Student: How does a minibinder grip a site where greasy helical side chains lie among charged groups and exposed loop backbone? The target is a DUF4375 domain-containing protein from Pseudoalteromonas ulvae, or possibly one domain of it.

The target sequence: MYNSSAPSWLYEGSADYLAYEALLSLQSIPQSHYDFFLSTQYEECESALKQKALNNVDNTEYFFAAYSCGRIIFHAMSYQFNENDQFDFWNKLVRSSPVSGYSIEEFKNLITTNSKTNKLYDDFKKVTTSEQYALGAFRMLVGSIDIISTKK

The starting binder: NPFPELIESPEEIERAIEKARRAAEELEGEDPDVRELARAFLEALERSRETGRFDLRDFVKVQLQRLMQERGLTAREAIEALRKVLDRAASQ

Computed backbone of the complex, before any changes:
């Protein structure tokens, strides 16, 4: 069993995002399925962030946001970190972490090592910590990358 | 034809088990990660008899995490191991 010290949105969101990226790569799901999934996750995350910052959704009726927001945040960081290899961020996160799992600190450190992901860092912090600004920051984070236009 | 993402029929689960069993036999000569993954795939399908439902996403999620965290594979190496197993099973 994987034992992570990361918050639920980081652990659950990263695992689900990676699984979906793998299924797409394996051609087990079509691109249209993947695009619809991301769109749905974006809308679910938005609805929760109208009420709660991401670090405050656990043990509330908004717990679903741990999954939906986490998936979108990982998508954004992965593409910005290396738009030619969205697994690069993941590989480096896992490699820099102890065998027991990665932490929020490893995630933050990795974001700041790359000029493109670092530009998203302040918005990411607001999404996770700021009840007042979480939704707006999330929209800025997503707007700086075109998550929905992964169609090629 | 790729291996299906979701199987919800007991009859299809039994056919998938037979395909996975044959794939595991044919992959015995591969490196240990591929061999072990083929066995894990068969076991997951066998367990799905109880629920009548097999979800490939759940299997992939568990195995990617194991291969990357416990075996030190990159994501692409882990996906390639999965591809070998799933393609072999789909070809049965």
């Amino acid at each position: 069993m994987y034992n992570s010290s990361a918050p639920s949105w980081l652990y659950e969101g990263s695992a689900d995002y990676l699984a979906y990226e793998a299924l797409l790569s394996l051609q087990s799901i079509p691109q249209s399925h993947y695009d619809f999934f991301l769109s749905t996750q974006y809308e679910e995350c938005e609805s929760a962030l109208k009420q709660k910052a991401l670090n405050n959704v656990d043990n509330t009726e908004y717990f679903f946001a741990a999954y939906s927001c986490g998936r979108i945040i990982f998508h954004a960081m992965s593409y910005q970190f290396n738009e030619n290899d969205q697994f690069d961020f993941w590989n480096k996160l896992v490699r820099s972490s102890p065998v027991s799992g990665y932490s929020i600190e490893e995630f933050k450190n990795l974001i700041t090592t790359n000029s493109k992901t670092n530009k998203l860092y302040d918005d990411f912090k607001k999404v996770t910590t700021s009840e007042q600004y979480a939704l707006g920051a999330f929209r800025m984070l997503v707007g700086s990358i075109d998550i929905i236009s992964t169609k090629k | 034809n790729p291996f299906p993402e979701l199987i919800e029929s007991p009859e299809e689960i039994e056919r998938a088990i037979e395909k996975a069993r044959r794939a595991a036999e044919e992959l015995e000569g591969e490196d240990p990660d591929v061999r072990e993954l083929a066995r894990a795939f068969l076991e997951a399908l066998e367990r799905s008899r109880e629920t009548g439902r097999f979800d490939l996403r759940d299997f992939v999620k568990v195995q990617l995490q194991r291969l990357m965290q416990e075996r030190g594979l990159t994501a692409r190496e882990a996906i390639e191991a999965l591809r070998k197993v799933l393609d072999r099973a789909a070809s049965q």

Tutor: It has to cover nonpolar surface without stranding polar groups, which give up water on burial. Every structure here is computed, and every verdict on binding is a prediction, not a measurement. We compare each variant with the baseline, the best design so far.

Student: What does Ala75→Glu do, in the binder's fourth helix?

Tutor: The modelled interaction gets much weaker. Ala75 rests against target Phe87, and its backbone hydrogen-bonds to target Asn91. Glutamate still contacts both, but brings negative charge near the target's Asp85. Binder Arg76 also leaves Phe87, and binder Arg83 loses its hydrogen bond to the backbone of target Ser25. Repulsion or crowding could be responsible.

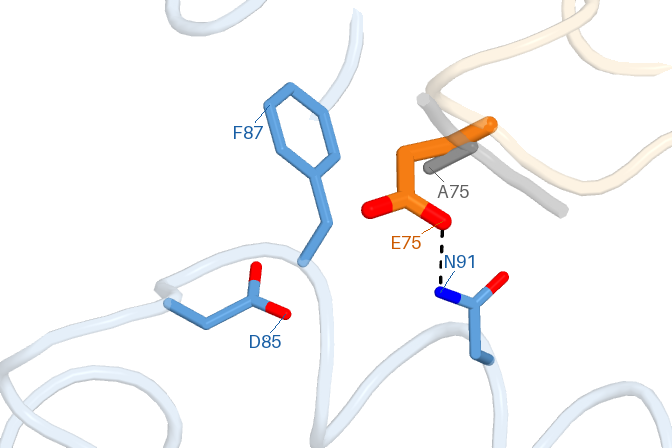
Ala75→Glu near Asp85, Phe87 and Asn91, with the old side chain gray, the new one orange and target residues blue. Throughout, dashed lines are the polar contacts of just the one model drawn; the text counts only contacts that most of the models share.

Student: And Leu64→Phe in the third helix, together with Leu86→Trp in the fourth?

Tutor: That pair weakens the modelled interaction. Phe64 keeps leucine's contact with target Leu18 and adds Ala22. Trp86 leans on target Leu26, which leucine only grazed, and hydrogen-bonds to Ser28. Despite these and other gains, binder Ile79 loses Leu26. The rings may disturb existing packing, but neither can be blamed alone.

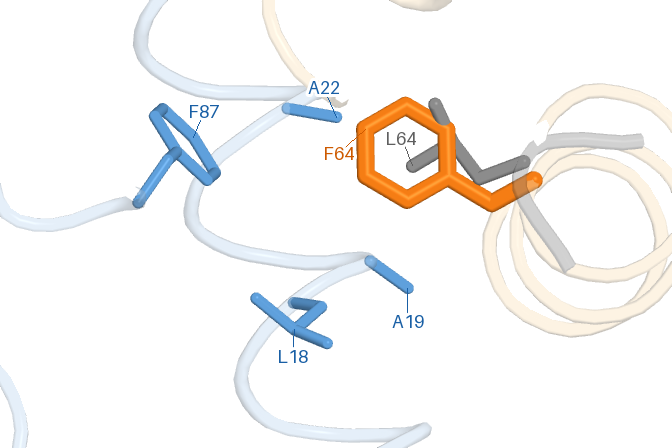
Leu64→Phe with target Leu18, Ala19, Ala22 and Phe87.

Student: What about Arg83→Tyr, in the fourth helix?

Tutor: The modelled interaction gets weaker. Arginine lies along target Leu26 and hydrogen-bonds to the Ser25 backbone. Tyrosine keeps only the Leu26 contact, so the missing bond is the likely cost.

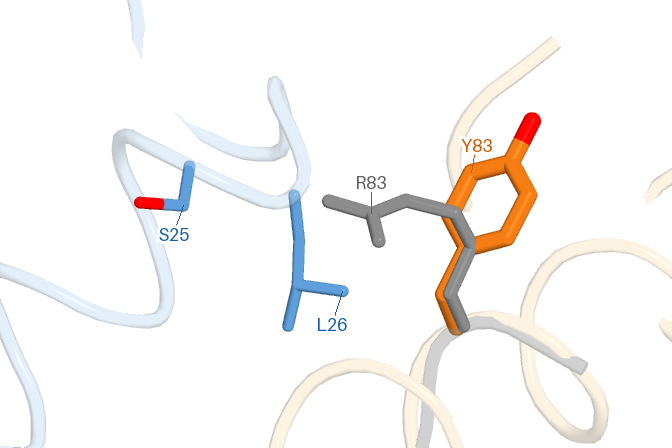
Arg83→Tyr beside target Ser25 and Leu26.

Student: Suppose position 75 takes a positive charge, with Ala75→Lys?

Tutor: The modelled interaction is far weaker. Lysine touches target Phe87, but the backbone bond to Asn91 disappears, and a new contact between binder Pro2 and target Gln27 does not compensate. Since both charges fare badly, I infer that this spot has little room beyond alanine's methyl group.

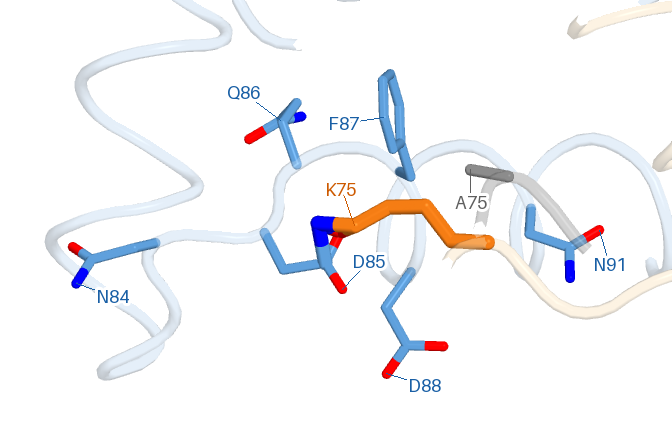
Ala75→Lys among target Asn84, Asp85, Gln86, Phe87, Asp88 and Asn91.

Student: How does Lys61→Tyr fare in the third helix?

Tutor: It gives a weaker modelled interaction. Lysine stretches across target Ala15 and Ala19 and forms a salt bridge with Asp16. Tyrosine retains only Ala15. A nonpolar stem with a charged tip seems well matched to this mixed surface.

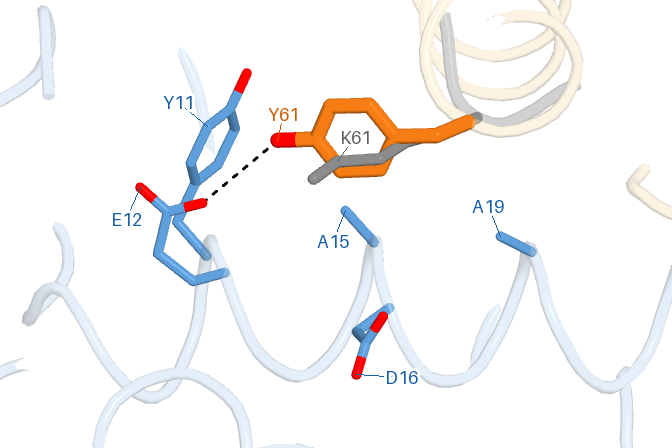
Lys61→Tyr facing target Tyr11, Glu12, Ala15, Asp16 and Ala19.

Student: And Leu73→Gln, in the loop between those helices?

Tutor: The modelled interaction is essentially unchanged, so the baseline stays. Leucine only brushes target Arg95, and glutamine has no lasting partner. There was probably little to lose.

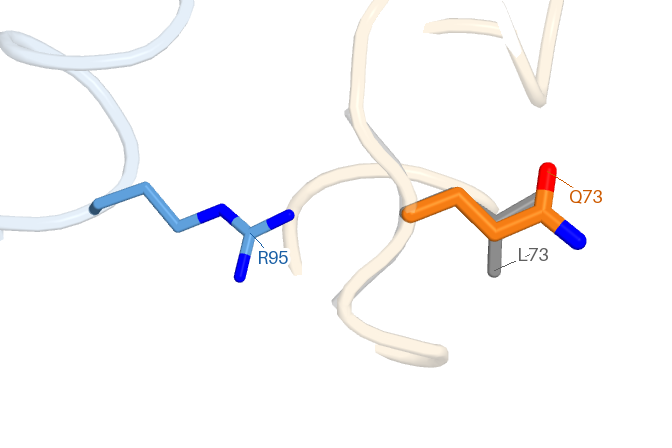
Leu73→Gln near target Arg95.

Student: What happens with Leu64→Ile?

Tutor: The modelled interaction holds about level, and Leu64 stays. Both side chains meet target Leu18, which appears to accept either branching pattern at this size.

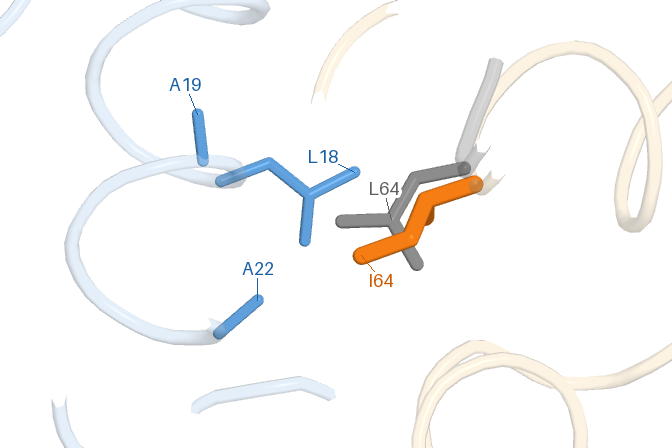
Leu64→Ile with target Leu18, Ala19 and Ala22.

Student: How about Leu56→Tyr, in the third helix?

Tutor: Here the modelled interaction weakens. Leucine nestles against target Leu23, whereas tyrosine finds no stable contact. Binder Ala75 gains target Trp90, but apparently that cannot replace the leucine pairing.

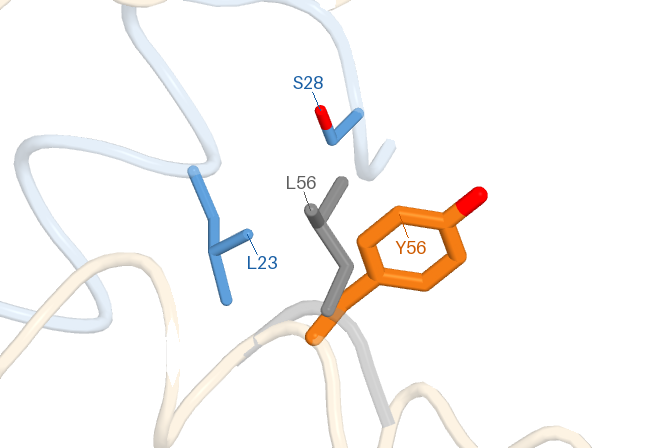
Leu56→Tyr near target Leu23 and Ser28.

Student: What if Gln69→His, in the third helix, comes with Ala75→Gln?

Tutor: The modelled interaction becomes much weaker. His69 settles against target Val94 and Val99, which glutamine only skimmed, and hydrogen-bonds to the Val99 backbone. Gln75 touches Phe87 and Asn91 but lacks alanine's backbone bond, and binder Arg76 loses Phe87. Crowding at 75 would fit the earlier variants, though histidine's own effect is unknown.

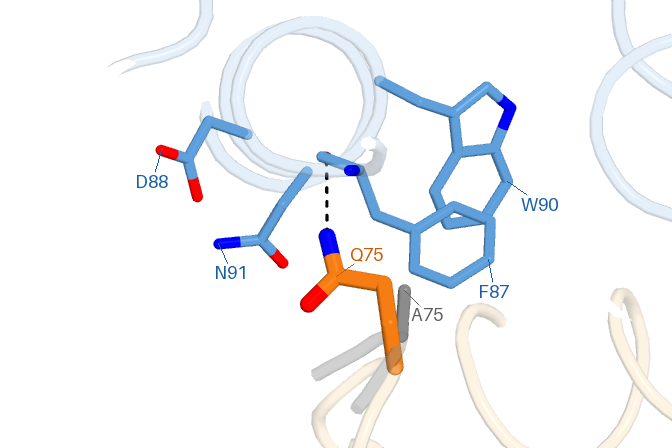
Ala75→Gln with target Phe87, Asp88, Trp90 and Asn91.

Student: What does Arg57→Phe do in the third helix?

Tutor: The modelled interaction gets stronger, and this variant becomes the baseline. Arginine contacts target Tyr20 and Leu23 and hydrogen-bonds to Tyr20. Phenylalanine gives up that bond, keeps both neighbours and extends to Asp16 and Ala19. Covering this largely nonpolar patch with a flat ring probably outweighs the lost bond.

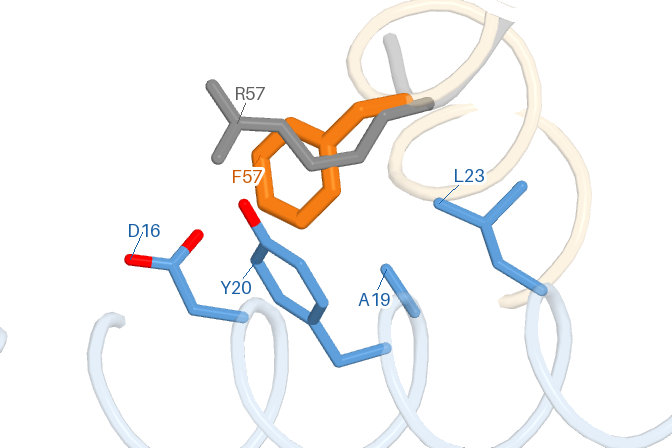
Arg57→Phe against target Asp16, Ala19, Tyr20 and Leu23.

Student: With Phe57 in place, what about Gln65→Ile in the third helix, plus Arg83→Leu?

Tutor: Together they make the modelled interaction far weaker. Ile65 presses against target Trp90, which glutamine hardly reached. Leu83 keeps Leu26 but cannot hydrogen-bond to the Ser25 backbone. That loss echoes Tyr83, though we cannot divide the larger drop between the two mutations.

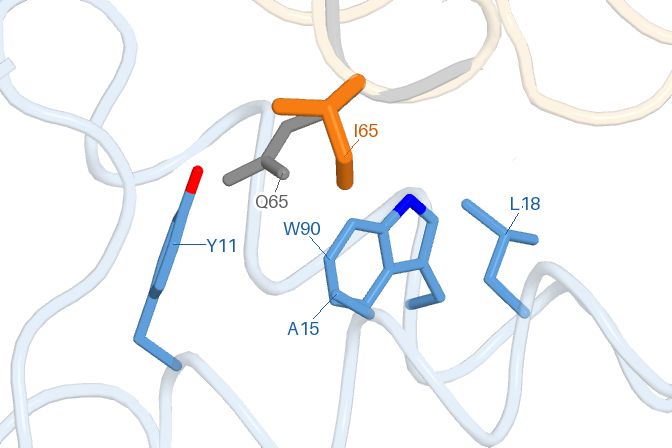
Gln65→Ile near target Tyr11, Ala15, Leu18 and Trp90.

Student: And Arg83→Phe alone?

Tutor: The result is a weaker modelled interaction. The ring keeps target Leu26 but loses the Ser25 bond. Binder Ile79 also slips off Leu26, while binder Phe3 gains a backbone bond to target Ser28. Every replacement for Arg83 lacks the Ser25 bond, suggesting that nonpolar contact is not enough there.

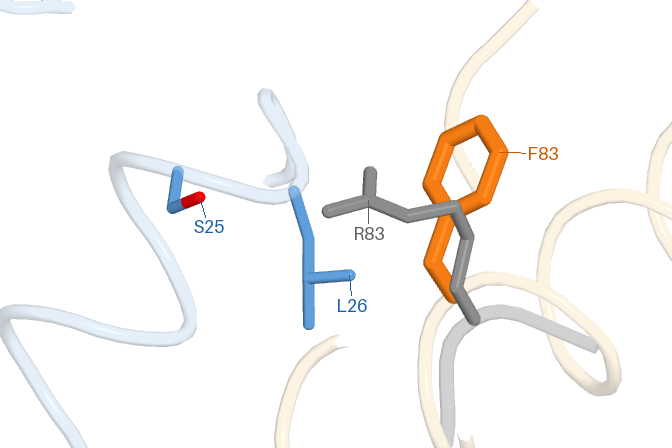
Arg83→Phe beside target Ser25 and Leu26.

Student: What comes of Met68→Ala with Gln69→Arg, neighbours in the third helix?

Tutor: They strengthen the modelled interaction, and both join Phe57 in the baseline. Methionine touches target Trp90 and Asn91, while alanine keeps just Trp90. Where glutamine made only glancing contact, Arg69 hydrogen-bonds to the backbone of target Pro98, Val99 and Gly101 and lies against Gly101 and Tyr102. Binder Ala75 also gains Trp90, and binder Arg76 bonds to Gln86. Arginine's hydrogen-bond donors suit exposed carbonyls, and alanine may allow a closer approach, but neither mutation is isolated.

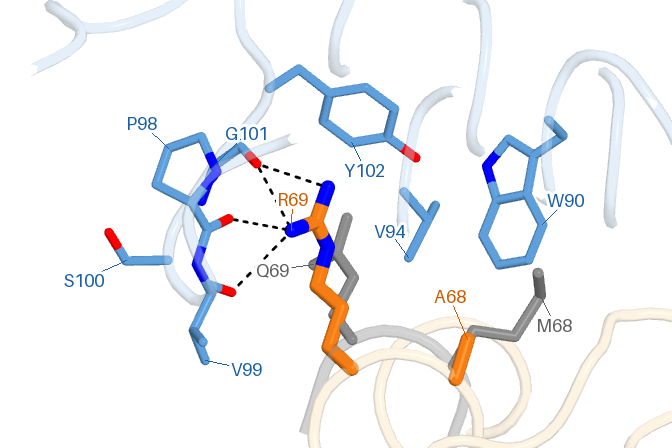
Gln69→Arg and Met68→Ala with target Trp90, Val94, Pro98, Val99, Ser100, Gly101 and Tyr102.

Student: How do the loop mutations Glu5→Lys and Thr74→Ile fare together?

Tutor: The modelled interaction hardly changes, so neither is kept. Position 5 touches target Ile29 with either charge, presumably through its carbon stem. Ile74 makes firmer contact with target Asn91 than threonine does, without evident benefit to the pair.

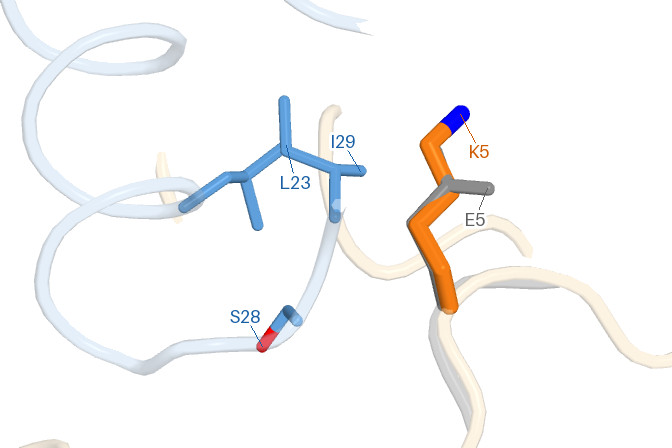
Glu5→Lys near target Leu23, Ser28 and Ile29.

Student: And Arg69→Lys?

Tutor: The modelled interaction is about as strong as before, and Arg69 stays. Lysine still bonds to the backbone of target Pro98 and Gly101 and touches Tyr102. It loses the Val99 bond but lies against Val94 and Val99. Either long, positive side chain seems to suit this loop.

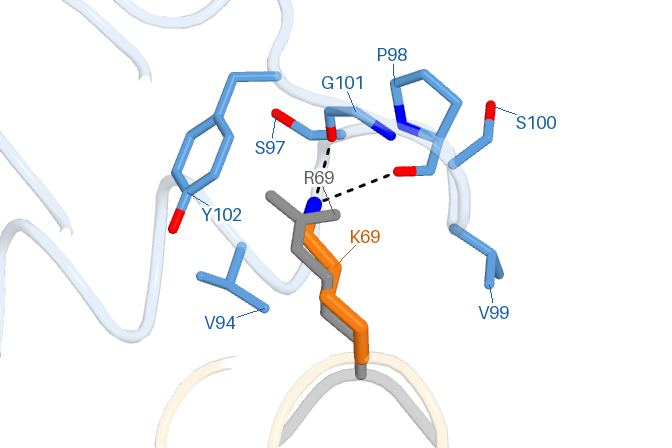
Arg69→Lys with target Val94, Ser97, Pro98, Val99, Ser100, Gly101 and Tyr102.

Student: Which design comes out best overall?

Tutor: The one carrying Arg57→Phe, Met68→Ala and Gln69→Arg. Its modelled interaction is far stronger than the starting binder's, and its interface is confidently predicted.

Its sequence: NPFPELIESPEEIERAIEKARRAAEELEGEDPDVRELARAFLEALERSRETGRFDLFDFVKVQLQRLARERGLTAREAIEALRKVLDRAASQ

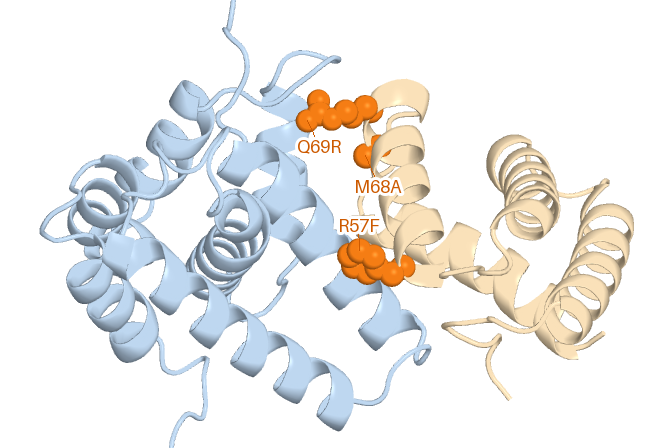
The whole final complex, with the target pale blue, the binder pale orange and side chains that differ from the start as orange spheres.

Student: So what does this target want from a binder?

Tutor: The predictions favor nonpolar cover along the target helix running from Ala15 to Leu26. The binder supplies phenylalanine at 57 over Ala19, Tyr20 and Leu23, leucine at 56 against Leu23, and leucine or isoleucine at 64 against Leu18. Ile79 and Leu82 cover Leu26, though neither is varied here.

They also favor long, positive side chains with specific partners: binder Lys61 for target Asp16, Arg83 for the Ser25 backbone, and arginine or lysine at 69, alongside Ala68, for the loop from Pro98 to Tyr102. Binder Arg76, also unvaried, pairs with target Asp85.

They favor keeping binder position 75 small against target Phe87 and Asn91. Avoid long side chains there, tyrosine at 56, and replacements at 61 or 83 that give up the polar bond. Added contacts alone do not ensure a stronger predicted interaction.